The target was the RRM domain of mouse RNA-binding protein 15.

Target sequence: KTLKISELGSQLSDEAVEDGLFHEFKRFGDVSVKISHLSGSGSGDERVAFVNFRRPEDARAAKHARGRLVLYDRPLKIEAVYV

Starting antibody Fv, numbered sequentially along each chain: VH: QVQLQQSGPRLVRPSQTLSLTCAISGDSITSSDVSWSWIRQSPSRGLEWLGRTYYDEEWYNDYAVSVKSRITVNPDTSRNQFTLQLNSVTPEDTALYYCARKIYIVKGGDKIYFDYWGQGTLVTVSS VL: QSALTQPASVSGSPGQSITISCTGTSSLIGNINLVNWYQQHPDKAPKVLLYEVSKRPSGVSSRFSGSKSGNTASLTISGLQAEDQADYHCSSPTPGPSTVFGGGTKLTVL

Predicted starting complex, target first:
């Protein structure tokens, strides 16, 4: 199960986003983080991150961990991705 | 014009609770894209962020690991102010305490900094 | 010890340029562009001088400039003036909710 993270800003490198999200989400279970650059409409400035959990229950726990998940000072905007 | 006005006692005994208030004028404590922080300054530690409160559909708090077990930051919407409570103080908590607003404007760059500060309150922790 | 290291003091004469360094880690400096600089005159609260490494808020003189190389951010003050005598603090967000400040640098104008 996958969570989509948006509104990442422009001043964090892909490495900073990946490392920060891994650190923030690893406490819920086995995770991997992937950055996707949304290139279809513009300059490629827009980014989203996908946090993939091995177990679906861990993704649900992270999704419901209300408002305390942050990345470099900012609260995360989190959406579940349906299959 | 945003102004932050601090108040509270300047002498606190060890083991007691340090309490300070920051009153806000020219802005609302529930304003979007801002947060409200306490920061202290001492010769040995420099500037040290302690914690914040902010409103986004509900109230949230974040605290520095170093004080997380002893700190509470409370908003008071009706008085448009927020407070610091730091329990079980020791002389190491002697410092100049500031409240500050942080802005978060991410369009057109990441404008994220403390733009308004209170006047500072020197709190001495001593017998 | 702060995770952001600044020299304790620097000095310069009127008209000269000086540079204040702020050294940290890749997570605090190298991989992000969110270093801020604050100026603090005696008995006053800090005031933001630069944000996003090099950007000036409205009302800040172009004599103040910022840059970053690797894990070191730098504040440069050109055309040094007496009123520049103050403490200067760098800051950066942590990967979490916290803000880290450097230890501060006292600038003396000779």
């Amino acid at each position: 199960k996958t969570l989509k993270i948006s509104e990442l800003g422009s001043q964090l490198s892909d490495e900073a986003v990946e490392d920060g999200l891994f650190h923030e989400f690893k406490r819920f279970g086995d995770v991997s983080v992937k950055i996707s650059h949304l290139s279809g409409s513009g300059s490629g400035d827009e980014r989203v991150a996908f946090v993939n959990f091995r177990r679906p229950e861990d993704a649900r726990a992270a999704k419901h961990a209300r408002g305390r998940l942050v990345l470099y000072d900012r609260p995360l905007k989190i959406e579940a991705v349906y299959v | 014009q945003v102004q932050l006005q601090q108040s509270g006692p300047r002498l606190v005994r060890p083991s007691q609770t340090l309490s300070l208030t920051c009153a806000i004028s020219g802005d609302s404590i529930t304003s979007s894209d801002v947060s409200w922080s306490w920061i202290r300054q001492s010769p040995s530690r420099g500037l040290e962020w302690l914690g914040r409160t902010y409103y986004d559909e509900e109230w949230y708090n974040d605290y520095a690991v170093s004080v997380k077990s002893r700190i509470t930051v409370n908003p008071d919407t009706s008085r448009n102010q927020f407070t610091l409570q730091l329990n079980s103080v020791t002389p190491e908590d002697t410092a100049l305490y500031y409240c500050a607003r942080k802005i978060y404007i991410v369009k057109g760059g990441d404008k994220i900094y403390f733009d308004y500060w209170g006047q500072g309150t020197l709190v001495t922790v001593s017998s | 010890q702060s995770a952001l290291t600044q020299p304790a003091s620097v000095s310069g004469s009127p008209g000269q340029s000086i540079t204040i360094s702020c050294t940290g880690t890749s997570s605090l400096i190298g991989n992000i562009n969110l270093v801020n600089w604050y100026q603090q005159h005696p008995d006053k609260a800090p005031k933001v001088l630069l944000y996003e490494v090099s950007k000036r808020p409205s009302g800040v003189s172009s004599r103040f400039s910022g840059s970053k190389s690797g894990n070191t951010a730098s504040l440069t003050i050109s055309g040094l003036q007496a009123e520049d005598q103050a403490d200067y603090h760098c800051s950066s967000p942590t990967p979490g909710p916290s803000t880290v400040f450097g230890g501060g640098t006292k600038l003396t104008v000779l």

All structures and outcomes below are predictions from a structural model, and none was verified by measurement.

## Design 1: heavy-chain Y60A

The heavy-chain Y60A variant was predicted to leave the binder about as able to bind the target as the starting design, which served as the first reference. In CDR-H2, the tyrosine had rested against target G67 and R68, whereas alanine only grazed G67. The ring therefore appeared to contribute little, and the reference was unchanged.

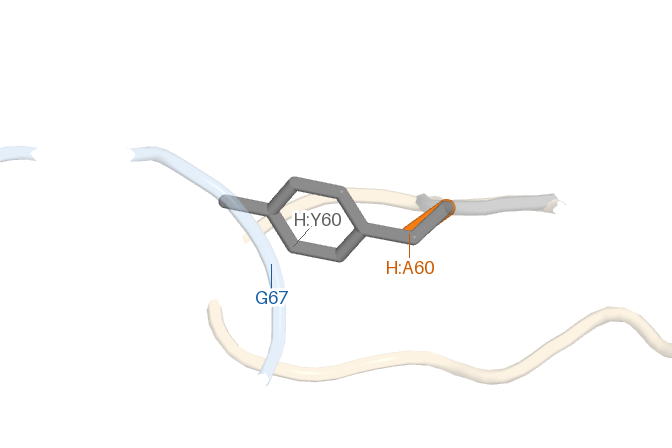
Heavy-chain Y60A near target G67, with the old binder overlaid on the new pose, the old side chain gray, the new one orange and the target blue. Throughout, dashed lines are the polar contacts of just the one model drawn; a bond that most other predictions lack is treated as absent in the text.

## Design 2: heavy-chain V106A + light-chain P97T

With heavy-chain V106A + light-chain P97T, engagement with the target was expected to be enhanced. The CDR-H3 valine had packed against target R74, but alanine made no stable contact. In CDR-L3, the proline's packing on target V70 gave way to marginal threonine contacts with V70 and D73.

Heavy-chain R52 also lost its hydrogen bond to the target D73 backbone, and heavy-chain Y54 and K102 lost packing. These losses did not explain the improvement. Both substitutions were carried forward in the new reference.

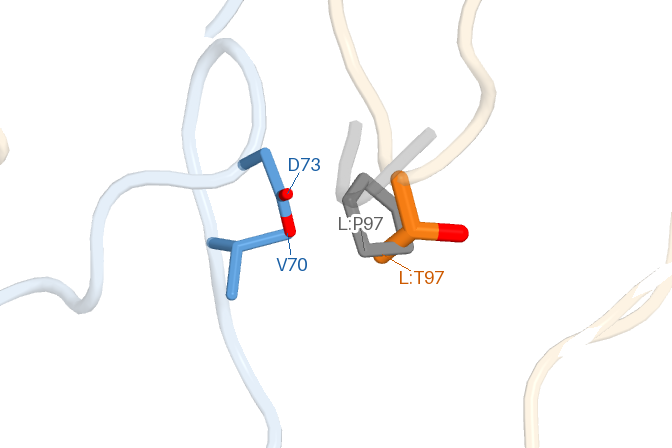
Light-chain P97T beside target V70 and D73.

## Design 3: heavy-chain D110L + light-chain G96E

Our calculations indicated that heavy-chain D110L + light-chain G96E strongly disfavored complex formation. The CDR-H3 aspartate had only brushed target Q11 and R74, and leucine packed against R74. The CDR-L3 glycine had formed a backbone-to-backbone hydrogen bond with target D73, whereas glutamate merely grazed target H23.

Light-chain S27 and P95 also lost their backbone hydrogen bonds to target Y72. An acidic side chain may have been poorly accommodated beside target D73, shifting the loop, although neither substitution was tested alone. Both were discarded.

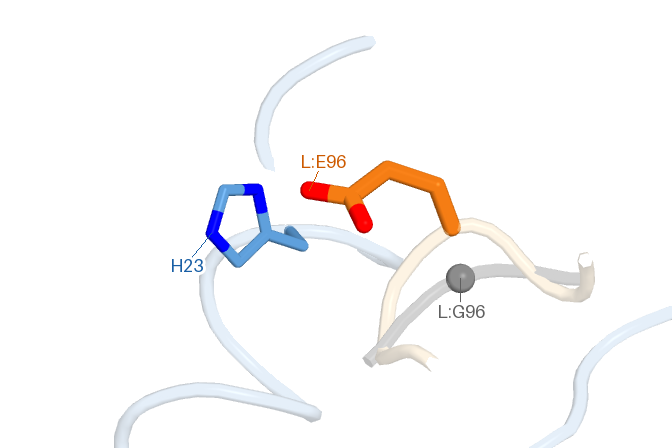
Light-chain G96E near target H23, with the old binder overlaid on the new pose.

## Design 4: light-chain P95L

The light-chain P95L variant was predicted to bind about as well as the reference. Leucine kept this CDR-L3 position packed against target Y72 and also reached target H23. The proline's backbone hydrogen bond with target Y72 disappeared, as did those from light-chain S27 to target Y72 and light-chain G96 to target D73. The added packing may have offset these losses, or the bonds may have mattered little. The substitution was not retained.

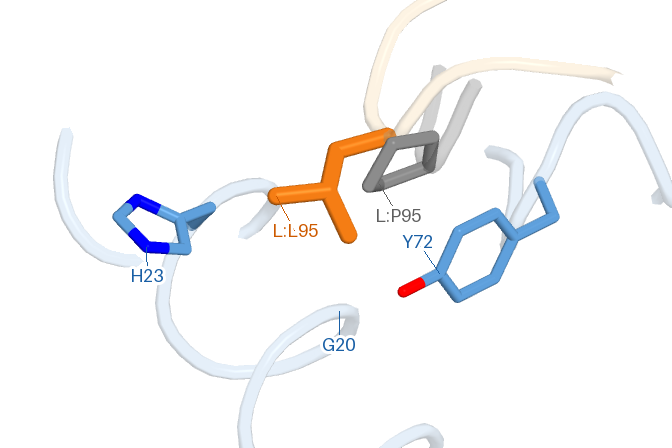
Light-chain P95L with target G20, H23 and Y72.

## Design 5: light-chain T94Y

With light-chain T94Y, target engagement was expected to be impaired. This CDR-L3 threonine had lightly touched target Y72 and D73, and the much larger tyrosine still only skimmed Y72. Light-chain S27 and P95 lost their backbone hydrogen bonds to target Y72. Design 4 had tolerated those losses, so the difference may have been that tyrosine disturbed the loop without adding packing. The reference stood.

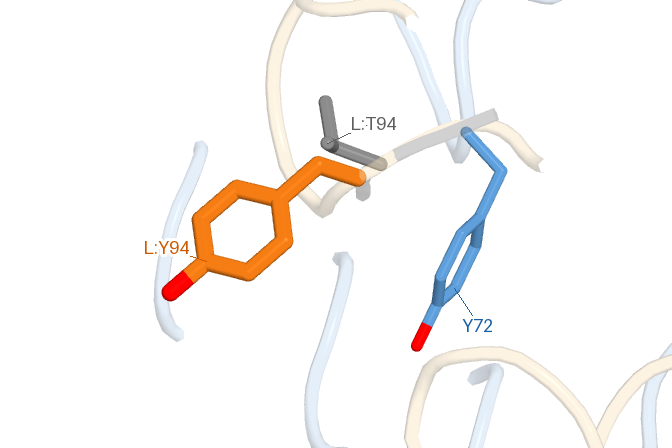
Light-chain T94Y beside target Y72.

## Design 6: light-chain S27Q + N31R

Our calculations indicated that light-chain S27Q + N31R was roughly neutral toward complex formation. Both CDR-L1 positions kept their hydrogen bonds, position 27 to target Y72 and position 31 to target S13. Those bonds used the binder's backbone, which probably explained the tolerance for new side chains. Arginine added packing and a salt bridge with target E15, but the pair brought no net benefit and was not kept.

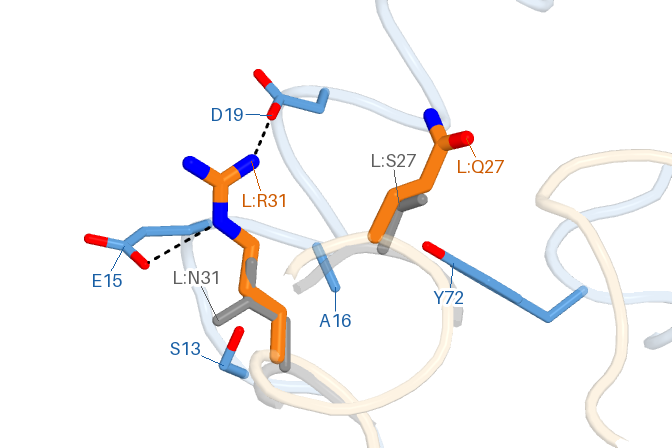
Light-chain S27Q + N31R with target S13, E15, A16, D19 and Y72.

## Design 7: heavy-chain G109Y

The heavy-chain G109Y variant was predicted to leave the binder better able to bind the target. Glycine at this CDR-H3 position had scarcely reached target R74. Tyrosine packed against target L8, Q11, L12, L71, Y72 and R74 and hydrogen-bonded to the L71 backbone. It appeared to suit this site because its ring could cover the leucines while its polar hydroxyl remained available for hydrogen bonding.

Elsewhere, heavy-chain D56 gained packing and a salt bridge with target R68, and light-chain E52 gained a hydrogen bond to target Q11. This design became the reference.

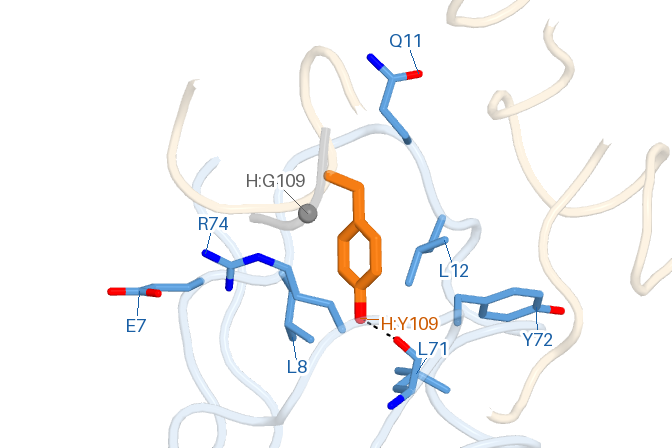
Heavy-chain G109Y among target E7, L8, Q11, L12, L71, Y72 and R74.

## Design 8: heavy-chain D110Y + light-chain S27L

With heavy-chain D110Y + light-chain S27L, modelled engagement was impaired. In CDR-H3, the aspartate's faint contact with target Q11 was replaced by tyrosine packing on target R74 and P75. The CDR-L1 leucine preserved the backbone hydrogen bond to target Y72.

Despite some new packing elsewhere, heavy-chain Y109 lost contact with target L8 and L12, and heavy-chain D56 no longer packed on target R68. An adjacent ring may have drawn Y109 away from the leucines, although the paired substitutions left the cause uncertain. Neither was retained.

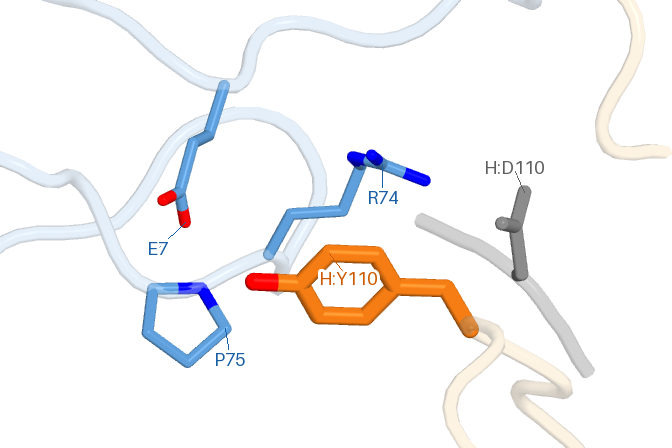
Heavy-chain D110Y with target E7, R74 and P75, with the old binder overlaid on the new pose.

## Design 9: heavy-chain Y109F + light-chain P93V

Our calculations indicated that heavy-chain Y109F + light-chain P93V strongly disfavored complex formation. Phenylalanine kept neither the tyrosine's hydrogen bond to target L71 nor its extensive packing. In CDR-L3, valine lay against target Y72 as proline had.

Backbone hydrogen bonds from heavy-chain G108 to target R74 and light-chain S27 to target Y72 were lost, while heavy-chain D110 gained a salt bridge with target R74. The tyrosine hydroxyl may have been needed to seat the ring, but an effect of valine could not be excluded. The reference was unchanged.

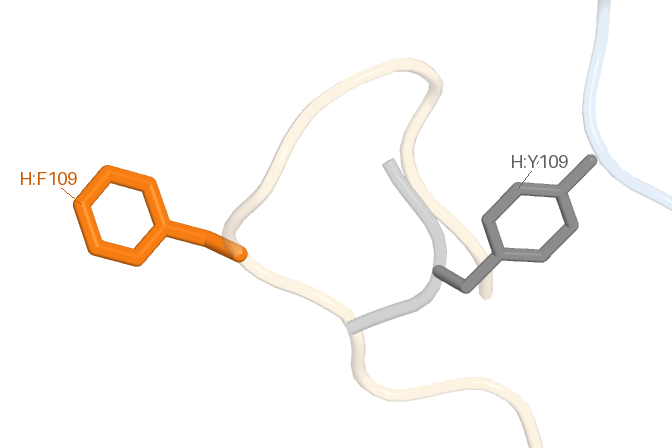
Heavy-chain Y109F, with the old binder overlaid on the new pose and no target residue near enough to draw.

## Design 10: heavy-chain Y109G + light-chain I32T

The heavy-chain Y109G + light-chain I32T variant was predicted to be less able to bind the target. Glycine gave up all the tyrosine's contacts, whereas the CDR-L1 threonine still packed against target L12 and Y72, like isoleucine. Hydrogen bonds from heavy-chain G108 to target R74 and light-chain E52 to target Q11 also disappeared. Removal of the ring seemed the likelier cause, though this design did not isolate it. Both substitutions were dropped.

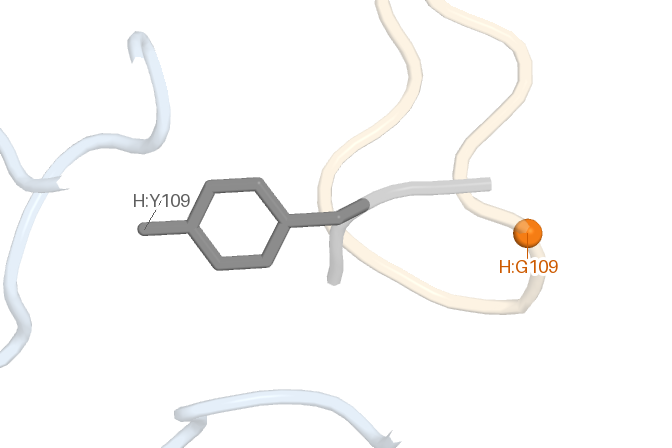
Heavy-chain Y109G, with the old binder overlaid on the new pose and no target residue within drawing range.

## Design 11: heavy-chain Y60W

With heavy-chain Y60W, engagement was expected to be largely preserved. Tyrosine had packed on target R68 in the reference, and tryptophan covered both G67 and R68. Heavy-chain D110 also gained a hydrogen bond to target Q11. Together with the alanine result, this suggested that side-chain size mattered little at this CDR-H2 position. Tyrosine was kept.

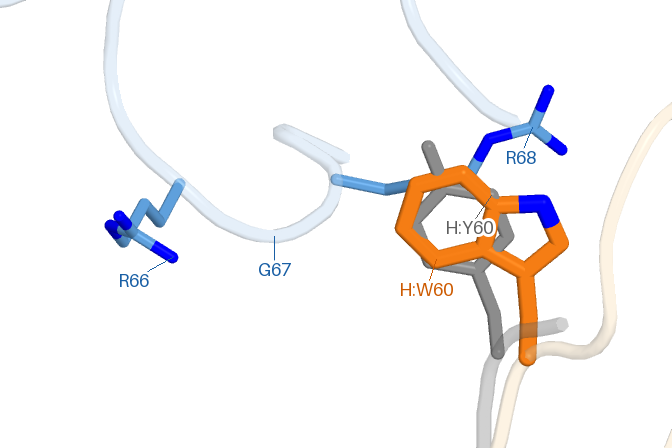
Heavy-chain Y60W beside target R66, G67 and R68.

## Design 12: heavy-chain K107R

Our calculations indicated that heavy-chain K107R was approximately neutral toward complex formation. The CDR-H3 lysine had lain against target E7, while arginine kept the positive charge but formed no persistent contact. Direct packing on E7 thus appeared dispensable. The reference remained in place.

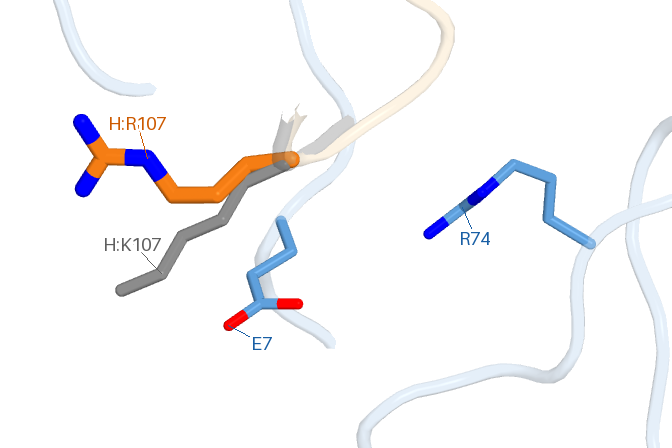
Heavy-chain K107R with target E7 and R74.

## Design 13: heavy-chain K107D

The heavy-chain K107D variant was predicted to leave the binder less able to bind the target. Like arginine, aspartate lost the contact with target E7, but here heavy-chain Y109 also lost its packing on target L8, Q11 and L12. A negative charge near E7 may have been repelled, unsettling the part of CDR-H3 that carried the tyrosine. Lysine was retained.

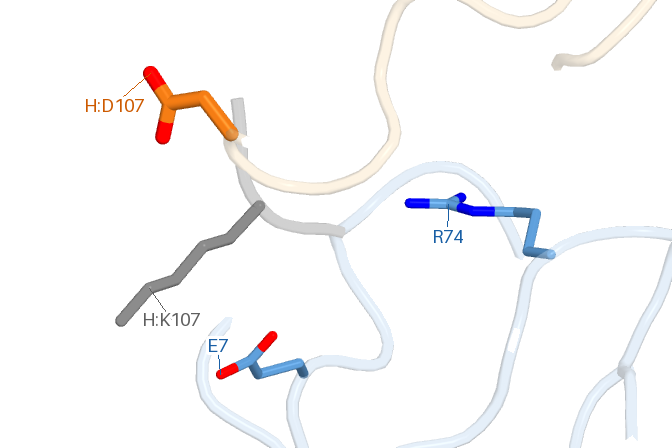
Heavy-chain K107D with target E7 and R74.

## Design 14: heavy-chain I105E + light-chain T97P

With heavy-chain I105E + light-chain T97P, engagement was expected to be enhanced. The CDR-H3 isoleucine had made no lasting contact, whereas glutamate hydrogen-bonded through its backbone to target R74. In CDR-L3, threonine had packed on target V70 in the reference, and the restored proline only brushed V70 and D73.

The heavy-chain Y109 backbone and heavy-chain D110 gained hydrogen bonds to target Q11. This suggested a better-seated CDR-H3, with no sign of a glutamate salt bridge, but neither substitution could be credited alone. Both entered the new reference.

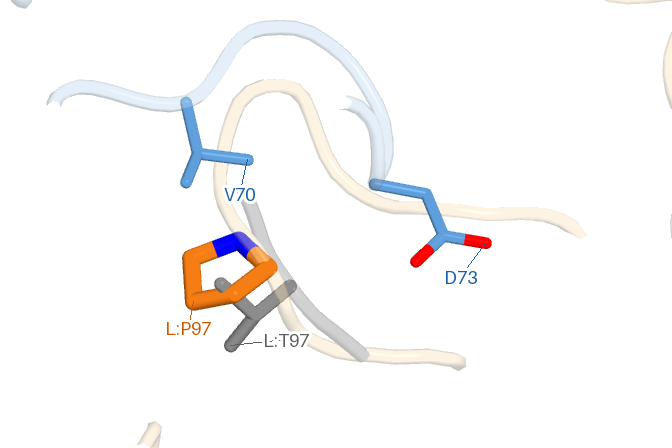
Light-chain T97P beside target V70 and D73.

## Design 15: heavy-chain Y109G

Our calculations indicated that heavy-chain Y109G disfavored complex formation. The tyrosine's broad packing and its hydrogen bonds to target Q11 and L71 gave way to a glycine backbone hydrogen bond to target R74. Heavy-chain Y104 lost its packing on that arginine, and heavy-chain A106 and G108 lost their backbone bonds to it.

Made alone, this reversal isolated the tyrosine's contribution and suggested that it also organized the surrounding loop. The reference was kept.

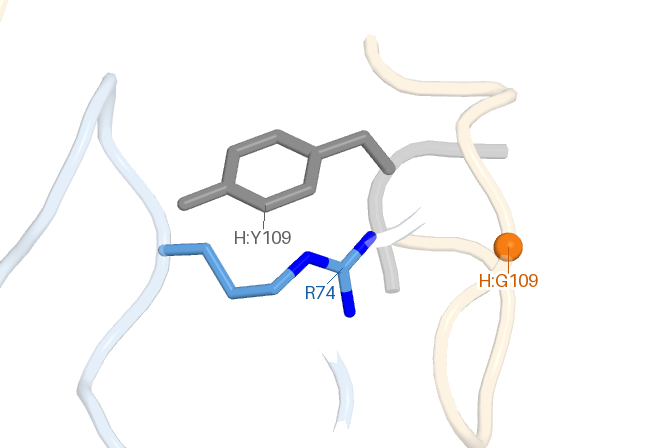
Heavy-chain Y109G near target R74, with the old binder overlaid on the new pose.

## Design 16: heavy-chain D56N + G108H

The heavy-chain D56N + G108H variant was predicted to bind less well than the reference. In CDR-H2, neutral asparagine lost the aspartate's packing and salt bridge with target R68 and only grazed target G67 and P75. In CDR-H3, histidine packed on target G9 but lacked the glycine's backbone hydrogen bond to target R74.

Heavy-chain Y109 and D110 also lost their hydrogen bonds to target Q11. Either the missing charge or the reduced loop flexibility could have been responsible, and neither substitution was adopted.

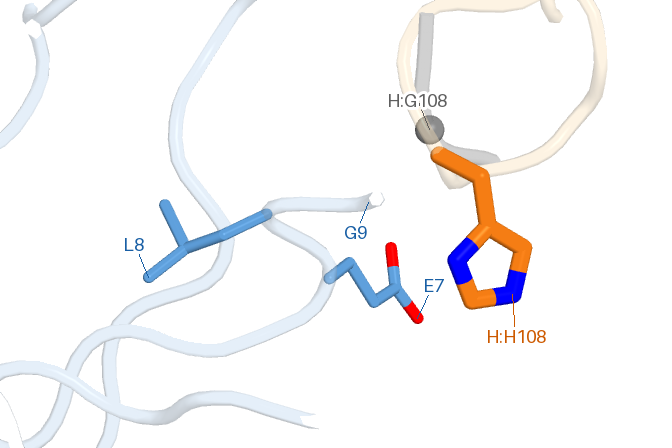
Heavy-chain G108H beside target E7, L8 and G9.

## Final design and target preferences

Design 14 was the best overall, with a confidently modelled interface and predicted binding far better than that of the starting design. It carried heavy-chain I105E + V106A + G109Y, and its light chain had returned to the starting sequence.

Final sequence: VH: QVQLQQSGPRLVRPSQTLSLTCAISGDSITSSDVSWSWIRQSPSRGLEWLGRTYYDEEWYNDYAVSVKSRITVNPDTSRNQFTLQLNSVTPEDTALYYCARKIYEAKGYDKIYFDYWGQGTLVTVSS VL: QSALTQPASVSGSPGQSITISCTGTSSLIGNINLVNWYQQHPDKAPKVLLYEVSKRPSGVSSRFSGSKSGNTASLTISGLQAEDQADYHCSSPTPGPSTVFGGGTKLTVL

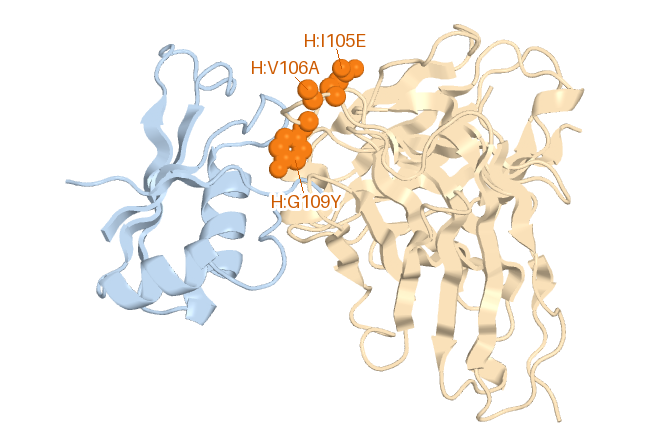
The final complex, with the target pale blue, the binder pale orange and side chains that differ from the start shown as orange spheres.

The predictions most clearly favored tyrosine at heavy-chain position 109, where it bridged the target's L8–L12 and L71–R74 segments and hydrogen-bonded to the L71 backbone. Around it, the backbones of heavy-chain E105, A106 and G108 held target R74. The favored interface also matched charges, with heavy-chain R52 and K102 against target D73 and heavy-chain D56 against target R68. Light-chain I32, P93 and P95 supplied nonpolar packing on target Y72, while the backbones of light-chain N31, N33 and G96 paired with target S13, Q11 and D73, respectively.

Heavy-chain position 60 tolerated small and large residues, and heavy-chain position 107 accepted lysine or arginine. The predictions disfavored removing heavy-chain Y109, placing aspartate at heavy-chain position 107 or placing tyrosine at light-chain position 94. Less certainly, because the evidence came from paired substitutions, they favored keeping glycine at heavy-chain position 108 and light-chain position 96, keeping the charge of heavy-chain D56, and avoiding bulky replacements for heavy-chain D110.